# Nanobody design against a bacterial ACT domain-containing protein

Target sequence: MHRIDFRTDTPLDDLPRALDILRKLNYRLRAVAMTADDEGPARISISFSPNGLLSVETFAALVQRLPGVVDARHVAPAVAAPARQNDASLRESVFA

Starting nanobody (both chains are numbered sequentially): EVQLVESGGGLVQPGGSLRLSCAASGYTGPITFFGWYRQAPGKGREFVAAIVLDYFIEYADSVKGRFTISRDNSKNTVYLQMNSLRAEDTAVYYCAAQFEGGRRPAYWGQGTQVTVSS

Folding the sequences together gives this model.
């Protein structure tokens, strides 16, 4: 399971936009969490299962382009076996 | 049925150019990923370039500055302009597409051979 974390001052705009990107890429949504407190912009985490050709790093770059987003990053799964392969290997698996 | 048809491959000398085309037909929704992969003999398939969500362009590091991807939405066609070709670019080039709400995670063409040789 993959996660993208980002911060935004405008979560009511950027969270729906990030979710719409995920939907257009046919990714499967697993969880959404948001914390908004006095320490700064809202912190949002979206957990998902990737599907298809797009790398998860490209999805992170798309979220980073959203107007209010300041710090989008992908958190890879912590399981040791998958950690030896990157998203390019996922693309190869889909073809095979 | 979705079909992807590649064209434009061939034999070219190092430093030369080729332009690949891939036409998509038979789809029922927006194309959300339209691009190219390649596979050299004895190697795995590798990403080359794609247009994502009709506006985000991504290139593999090995082709940046030499290859240009573009799309003609009126013809549902993606193009790959390949300049400054090198021997290591020799591969079968595959068109790949993903559709919003598509039944498969990916659709693939049958491939077109590109050979860069003196």
């Amino acid at each position: 399971m993959h996660r993208i974390d980002f911060r935004t001052d405008t979560p009511l705009d950027d969270l729906p936009r990030a979710l719409d990107i995920l939907r257009k890429l046919n990714y499967r949504l697993r969880a959404v969490a948001m914390t908004a407190d006095d320490e700064g912009p809202a912190r949002i985490s979206i957990s998902f299962s990737p599907n298809g050709l797009l790398s998860v790093e490209t999805f992170a770059a798309l979220v980073q382009r959203l107007p209010g987003v300041v710090d989008a990053r992908h958190v890879a799964p912590a399981v040791a076996a998958p950690a030896r392969q990157n998203d390019a290997s996922l693309r190869e698996s889909v073809f095979a | 049925e979705v079909q992807l048809v590649e064209s434009g491959g061939g034999l070219v000398q190092p430093g030369g150019s080729l332009r690949l085309s891939c036409a998509a037909s038979g789809y029922t929704g927006p194309i959300t990923f339209f691009g190219w992969y390649r596979q050299a003999p004895g190697k795995g398939r590798e990403f080359v370039a794609a247009i994502v969500l009709d506006y985000f362009i991504e290139y593999a590091d090995s082709v940046k500055g030499r290859f240009t991807i573009s799309r003609d939405n009126s013809k549902n066609t993606v193009y790959l302009q390949m300049n400054s070709l090198r021997a290591e670019d020799t591969a079968v080039y595959y068109c790949a597409a993903q559709f919003e709400g598509g039944r498969r995670p990916a659709y693939w063409g049958q491939g077109t051979q590109v050979t860069v040789s003196s």

All structures here, and every verdict on whether a mutation helps, harms or preserves binding, come from computation rather than measurement.

## Trial 1

Three CDR3 mutations, Q to N at position 98, E to D at 100 and R to Y at 104, are predicted to make the starting design bind worse. Originally, Q98 hydrogen-bonds to the target backbone at L25 and L53, E100 forms a salt bridge with target R23, and R104 has no steady partner. The shorter N and D may not reach as far, but the variant has no reliable pose in which to check. The starting design remains the reference.

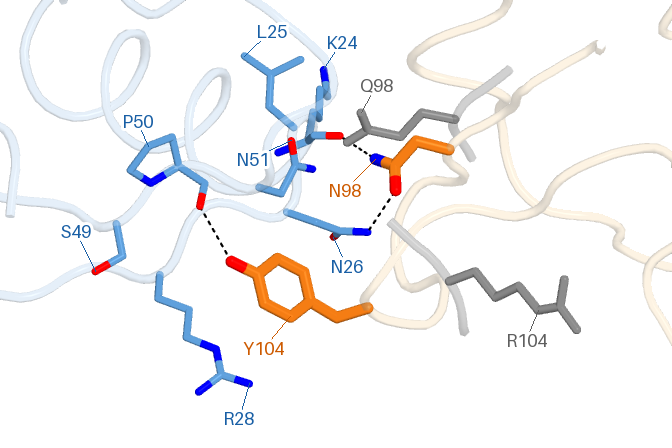
Q to N at 98 and R to Y at 104 near target L25, N26 and R28, with old side chains gray, new ones orange and target residues blue. Each close-up shows one of several predicted models, with close polar atoms joined by dashes; only those that persist from model to model count as bonds in the text.

## Trial 2

With V to P at position 52, F to N at 56 and G to H at 102, the predicted effect is strongly negative. In the reference, CDR2 rests V52 on target L54 and F56 on target T58, L62 and R65, while G102 only grazes the target. No convincing pose emerges. Plausibly, asparagine covers too little surface, or proline distorts the loop.

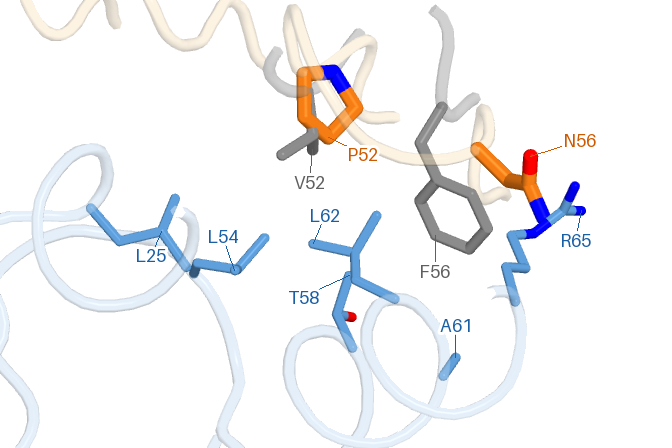
F to N at 56 and V to P at 52, laid onto the earlier pose, beside target L54, T58, L62 and R65.

## Trial 3

Changing Y to R at position 55 and A to L at 97 gives a nanobody predicted to bind worse. Y55 had leaned on target L62, and A97 had just brushed target L53. The new pose is uncertain, though an arginine at 55 might be repelled by the target's nearby R65.

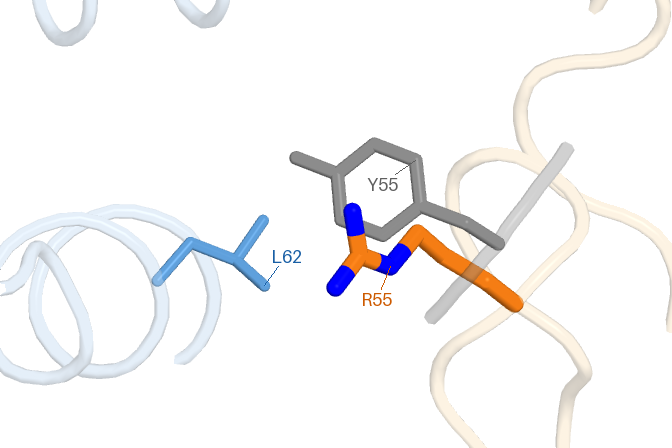
Y to R at 55, next to target L62.

## Trial 4

The predicted effect of L to F at position 53, Y to F at 55 and P to G at 105 is negative. In the reference, the nanobody's L53 fits against target I21 and K24, Y55 meets target L62, and P105 skims the target's 51–53 loop. A ring may be too bulky at 53, but without a dependable pose the cause stays open.

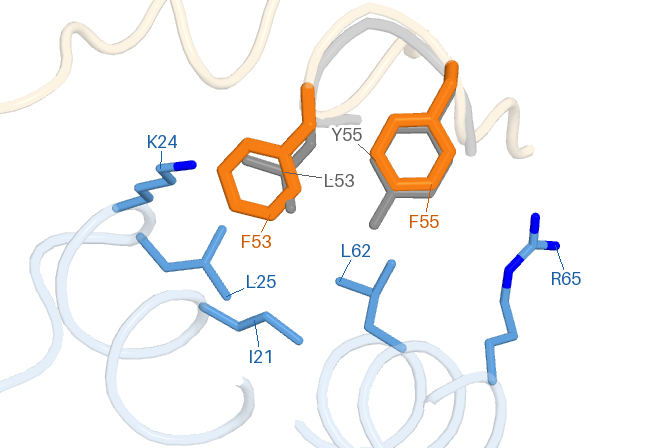
L to F at 53 and Y to F at 55, near target I21, K24 and L62.

## Trial 5

Mutating F to Y at position 56 and Q to P at 98 yields a design predicted to bind better. The pose shifts: Y56 keeps target T58 and L62 and trades R65 for A61, while P98 gives up the glutamine's hydrogen bonds and only grazes target N26.

Elsewhere, F33 gains target L25, Y55 gains target R65, and the backbone of P105 hydrogen-bonds to target N26. The new packing may outweigh the losses, which include E100's salt bridge. This design becomes the reference.

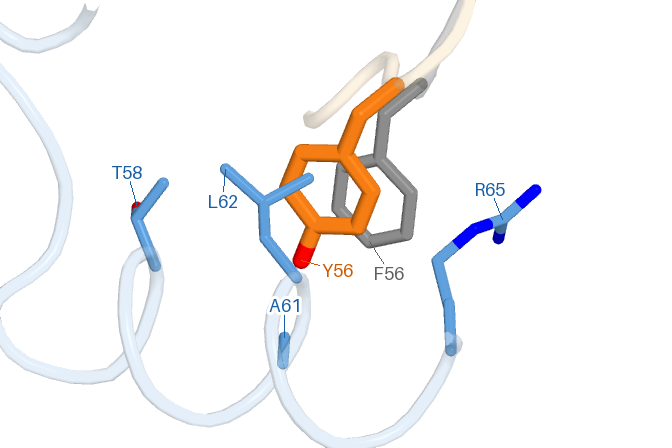
F to Y at 56, among target T58, A61, L62 and R65.

## Trial 6

A variant with F to Y at position 33 and F to N at 99 is predicted to bind much worse. In the reference, F33 of CDR1 lies against target L25, L53 and L54, and F99 bonds to target N26 through its backbone. The variant cannot be placed with confidence. A hydroxyl among those leucines could be costly, as could losing a ring that may support CDR3.

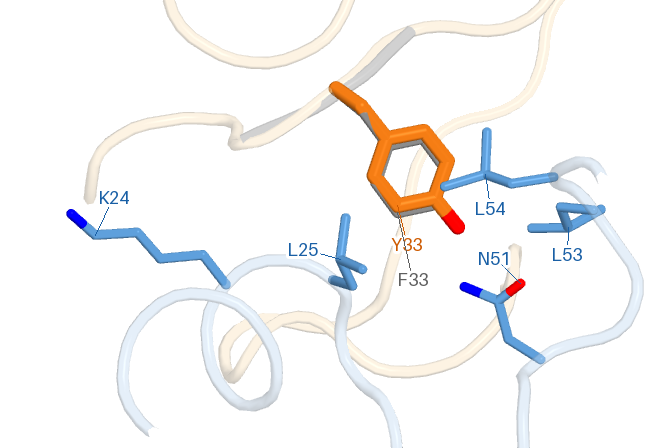
F to Y at 33, laid onto the earlier pose, facing target L25, L53 and L54.

## Trial 7

For F to H at position 33 with Y to N at 56, the predicted effect is strongly negative. Both put a smaller, more polar residue on largely nonpolar target surface: the leucine cluster at 33, and T58, A61 and L62 at 56. Either could be responsible, and there is no trustworthy pose to consult.

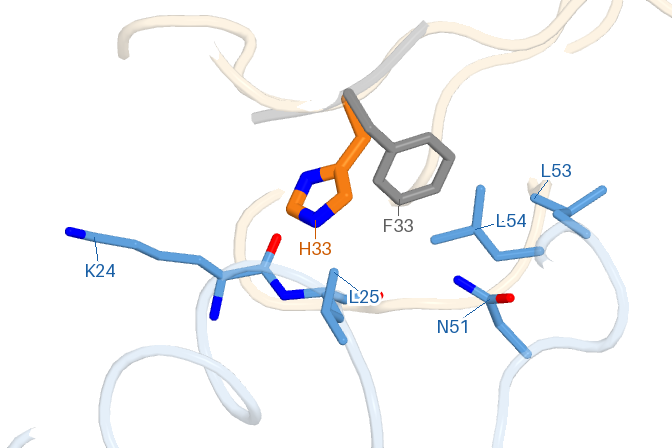
F to H at 33, laid onto the earlier pose, by target L25, L53 and L54.

## Trial 8

Combining F to L at position 33, Y to N at 56 and F to L at 99 is also predicted to make binding much worse, with no settled pose. Leucine keeps 33 hydrophobic and could in principle preserve the backbone bond at 99. Suspicion therefore falls on N56, shared with trials 2 and 7, although it never appears alone.

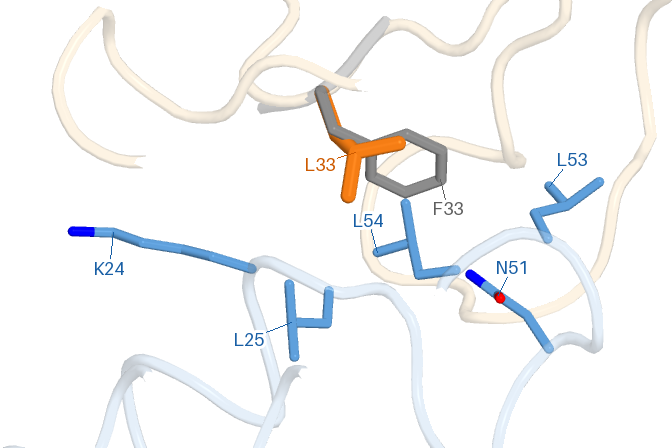
F to L at 33, laid onto the earlier pose, opposite target L25, L53 and L54.

## Trial 9

With E to D at position 100 and R to G at 104, the nanobody is predicted to bind better. Neither position engages the target much, before or after. However, G102 takes over from P105 in bonding to target N26, and the nanobody's L53 reaches target L62, although R103 comes close to the like-charged target R28.

Glycine may let CDR3 settle differently. D100 also appeared in trial 1, so its value may depend on its neighbours. Both mutations enter the reference.

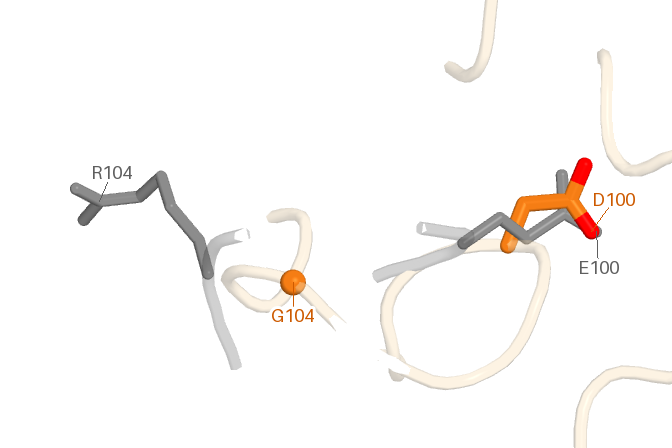
R to G at 104 and E to D at 100, with the old nanobody laid onto the new pose and no target residue close enough to draw.

## Trial 10

The predicted effect of V to L at position 52 and P to L at 98 is strongly negative. L98 adds target L25 and L53 to the proline's contact with N26, but L52 moves off target L54 onto L25. In the shifted pose, F33 loses target L25, and the nanobody's L53 and Y55 both leave target L62. D100 gains a salt bridge to target R23, yet the larger side chains seem to displace more useful packing.

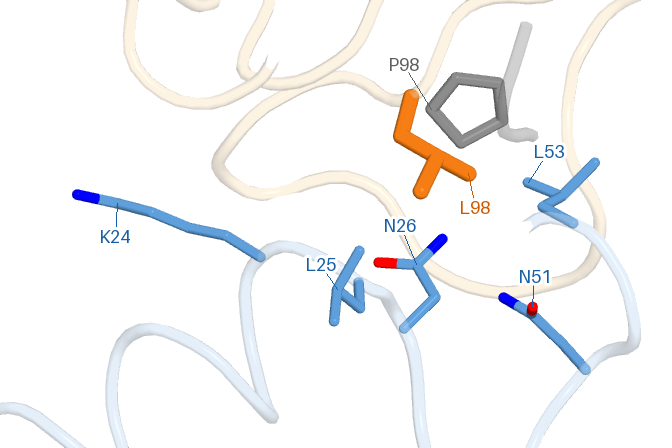
P to L at 98, near target L25, N26 and L53.

## Trial 11

Introducing P to I at position 98 and P to K at 105 gives a design predicted to bind worse. I98 packs against target L53 as well as N26, while K105, replacing a proline with no stable contact, scarcely reaches N26. The pose moves, F33 loses target L25, and G102 loses its bond to target N26. Removing both prolines may loosen CDR3.

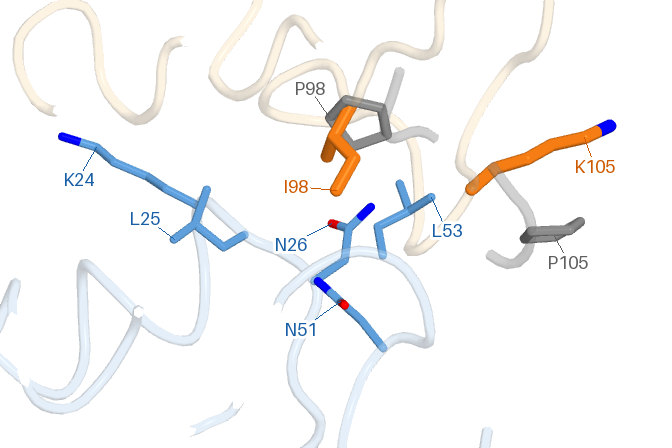
P to I at 98 and P to K at 105, around target N26 and L53.

## Trial 12

Together, F to V at position 33, Y to D at 55 and P to I at 98 have a positive predicted effect. V33 keeps only L54 of the target's leucine cluster, while I98 again adds target L53. D55 exchanges packing on target L62 and R65 for a salt bridge with R65. D100 also pairs with target R23, G104 takes over the backbone bond to target N26, and R103 moves away from target R28.

The charges now match well, and a smaller residue at 33 may make room for the isoleucine, which would fit trial 11. No mutation can be credited separately, and all three join the reference.

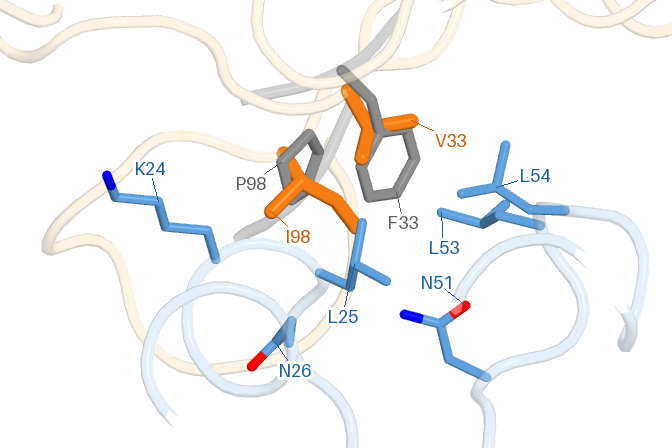
F to V at 33 and P to I at 98, against target N26, L53 and L54.

## Trial 13

After E to K at position 58 and D to T at 100, the nanobody is predicted to bind much worse. E58 had hydrogen-bonded to target S55 and T58. In a shifted pose, K58 still bonds to both and also reaches A96 at the target's tail. T100, though, loses the salt bridge to target R23 and the packing on K24, and G104 lets go of target N26. Removing acids opposite a basic surface probably contributes.

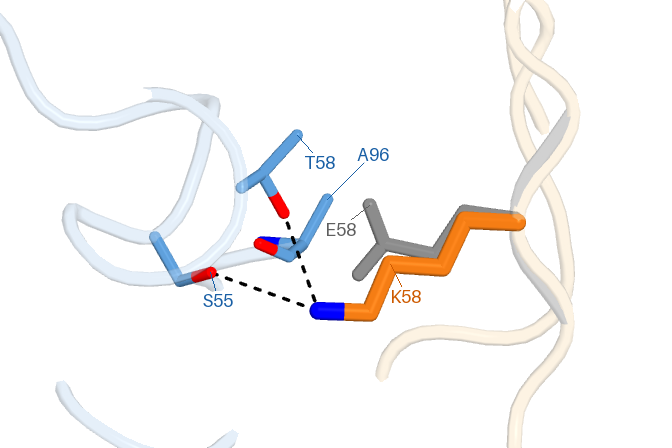
E to K at 58, with the old nanobody laid onto the new pose, near target S55, T58 and A96.

## Trial 14

The predicted effect is strongly negative for L to M at position 53, D to M at 55 and I to A at 98. M53 keeps target K24 but loses I21 and L62, M55 cannot form the salt bridge with target R65, and A98 falls short of target L53. The pose shifts, and new packing by V33, A50 and V52 apparently cannot compensate.

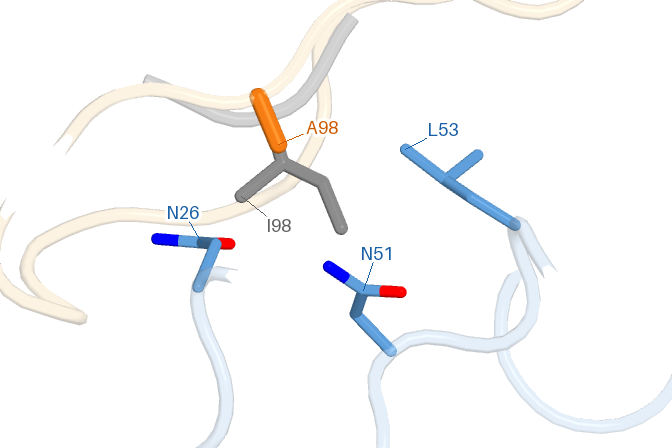
I to A at 98, with the old nanobody laid onto the new pose, beside target N26 and L53.

## Trial 15

A design carrying T to R at position 32 and Y to F at 56 is predicted to bind much worse. F56 touches the same target residues as the tyrosine, so R32 is the likelier cause. It gives up the threonine's hydrogen bond to the backbone of target K24 and, although it bonds to target N26, brings positive charge close to target R23. The salt bridge between D100 and that arginine disappears.

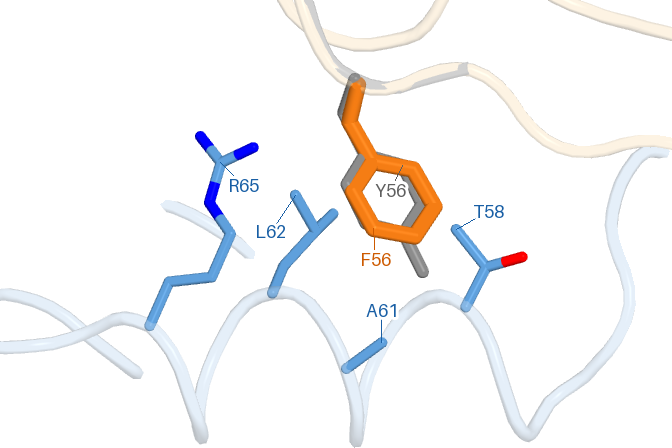
Y to F at 56, with the old nanobody laid onto the new pose, against target T58, A61, L62 and R65.

## Trial 16

Mutating Y to S at position 56 and I to V at 98 has a strongly negative predicted effect. Where the tyrosine spanned target T58, A61, L62 and R65, serine only brushes the last two. V98 keeps target N26 but loses L53, and E58 slips off target S55. Both side chains seem too small for their sites.

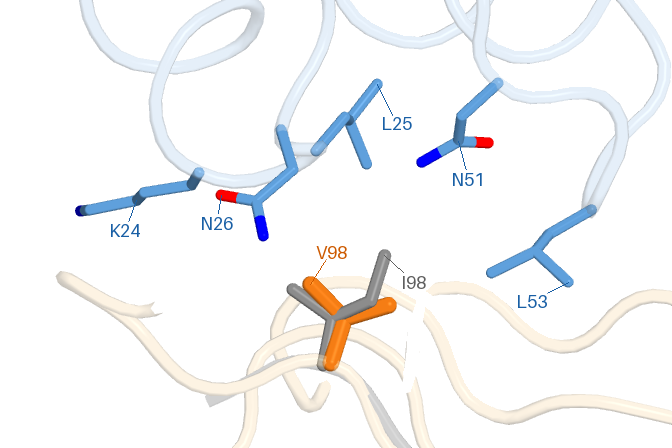
I to V at 98, near target N26 and L53.

## Trial 17

With V to S at position 52 and A to S at 106, the nanobody is predicted to bind much worse. S52 loses the valine's packing on target L54. The pose is different, with position 106, formerly at the edge of target L53, now against target L90. Losing the hydrophobic contact at 52 may have unseated the nanobody, so the reference stands.

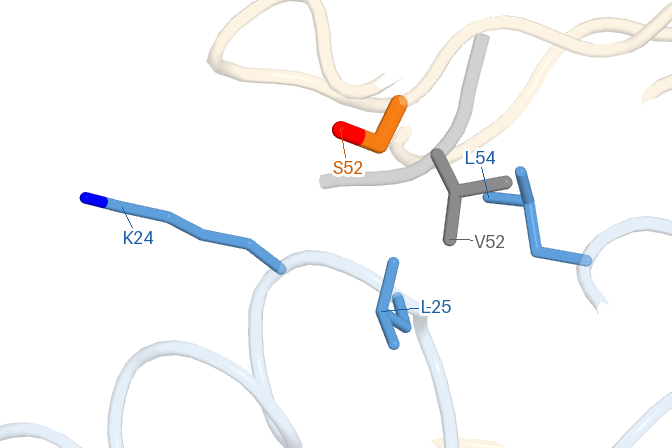
V to S at 52, with the old nanobody laid onto the new pose, near target K24, L25 and L54.

## What this target wants

The best design comes from trial 12 and also carries mutations from trials 5 and 9. It is predicted to bind much better than the start, with moderate confidence in the modelled interface.

Final sequence: EVQLVESGGGLVQPGGSLRLSCAASGYTGPITVFGWYRQAPGKGREFVAAIVLDDYIEYADSVKGRFTISRDNSKNTVYLQMNSLRAEDTAVYYCAAIFDGGRGPAYWGQGTQVTVSS

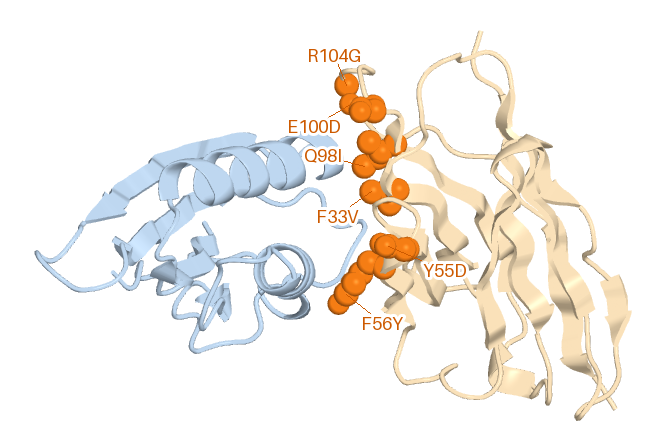
The final complex, with the target pale blue, the nanobody pale orange and side chains that differ from the start as orange spheres.

Mutations always came in groups, so preferences at single positions are inferences. The predictions favor a closely fitted hydrophobic centre: V33 and V52 on target L54, I98 with framework Y37 and W108 on target L53, and the nanobody's L53 on target I21, K24 and L62. Position 56 appears to need an aromatic ring across target T58, A61, L62 and R65.

Around that centre they favor acids, with D55 facing target R65 and D100 facing target R23. Hydrogen bonds complete the fit, from T32 to the backbone of target K24, E58 to target S55 and T58, and the CDR3 backbone to target N26.

The predictions argue against added positive charge at 32, 55 or 58, small polar residues at 56, polar rings at 33, replacing V52 or the nanobody's L53, and trimming I98 to valine or alanine.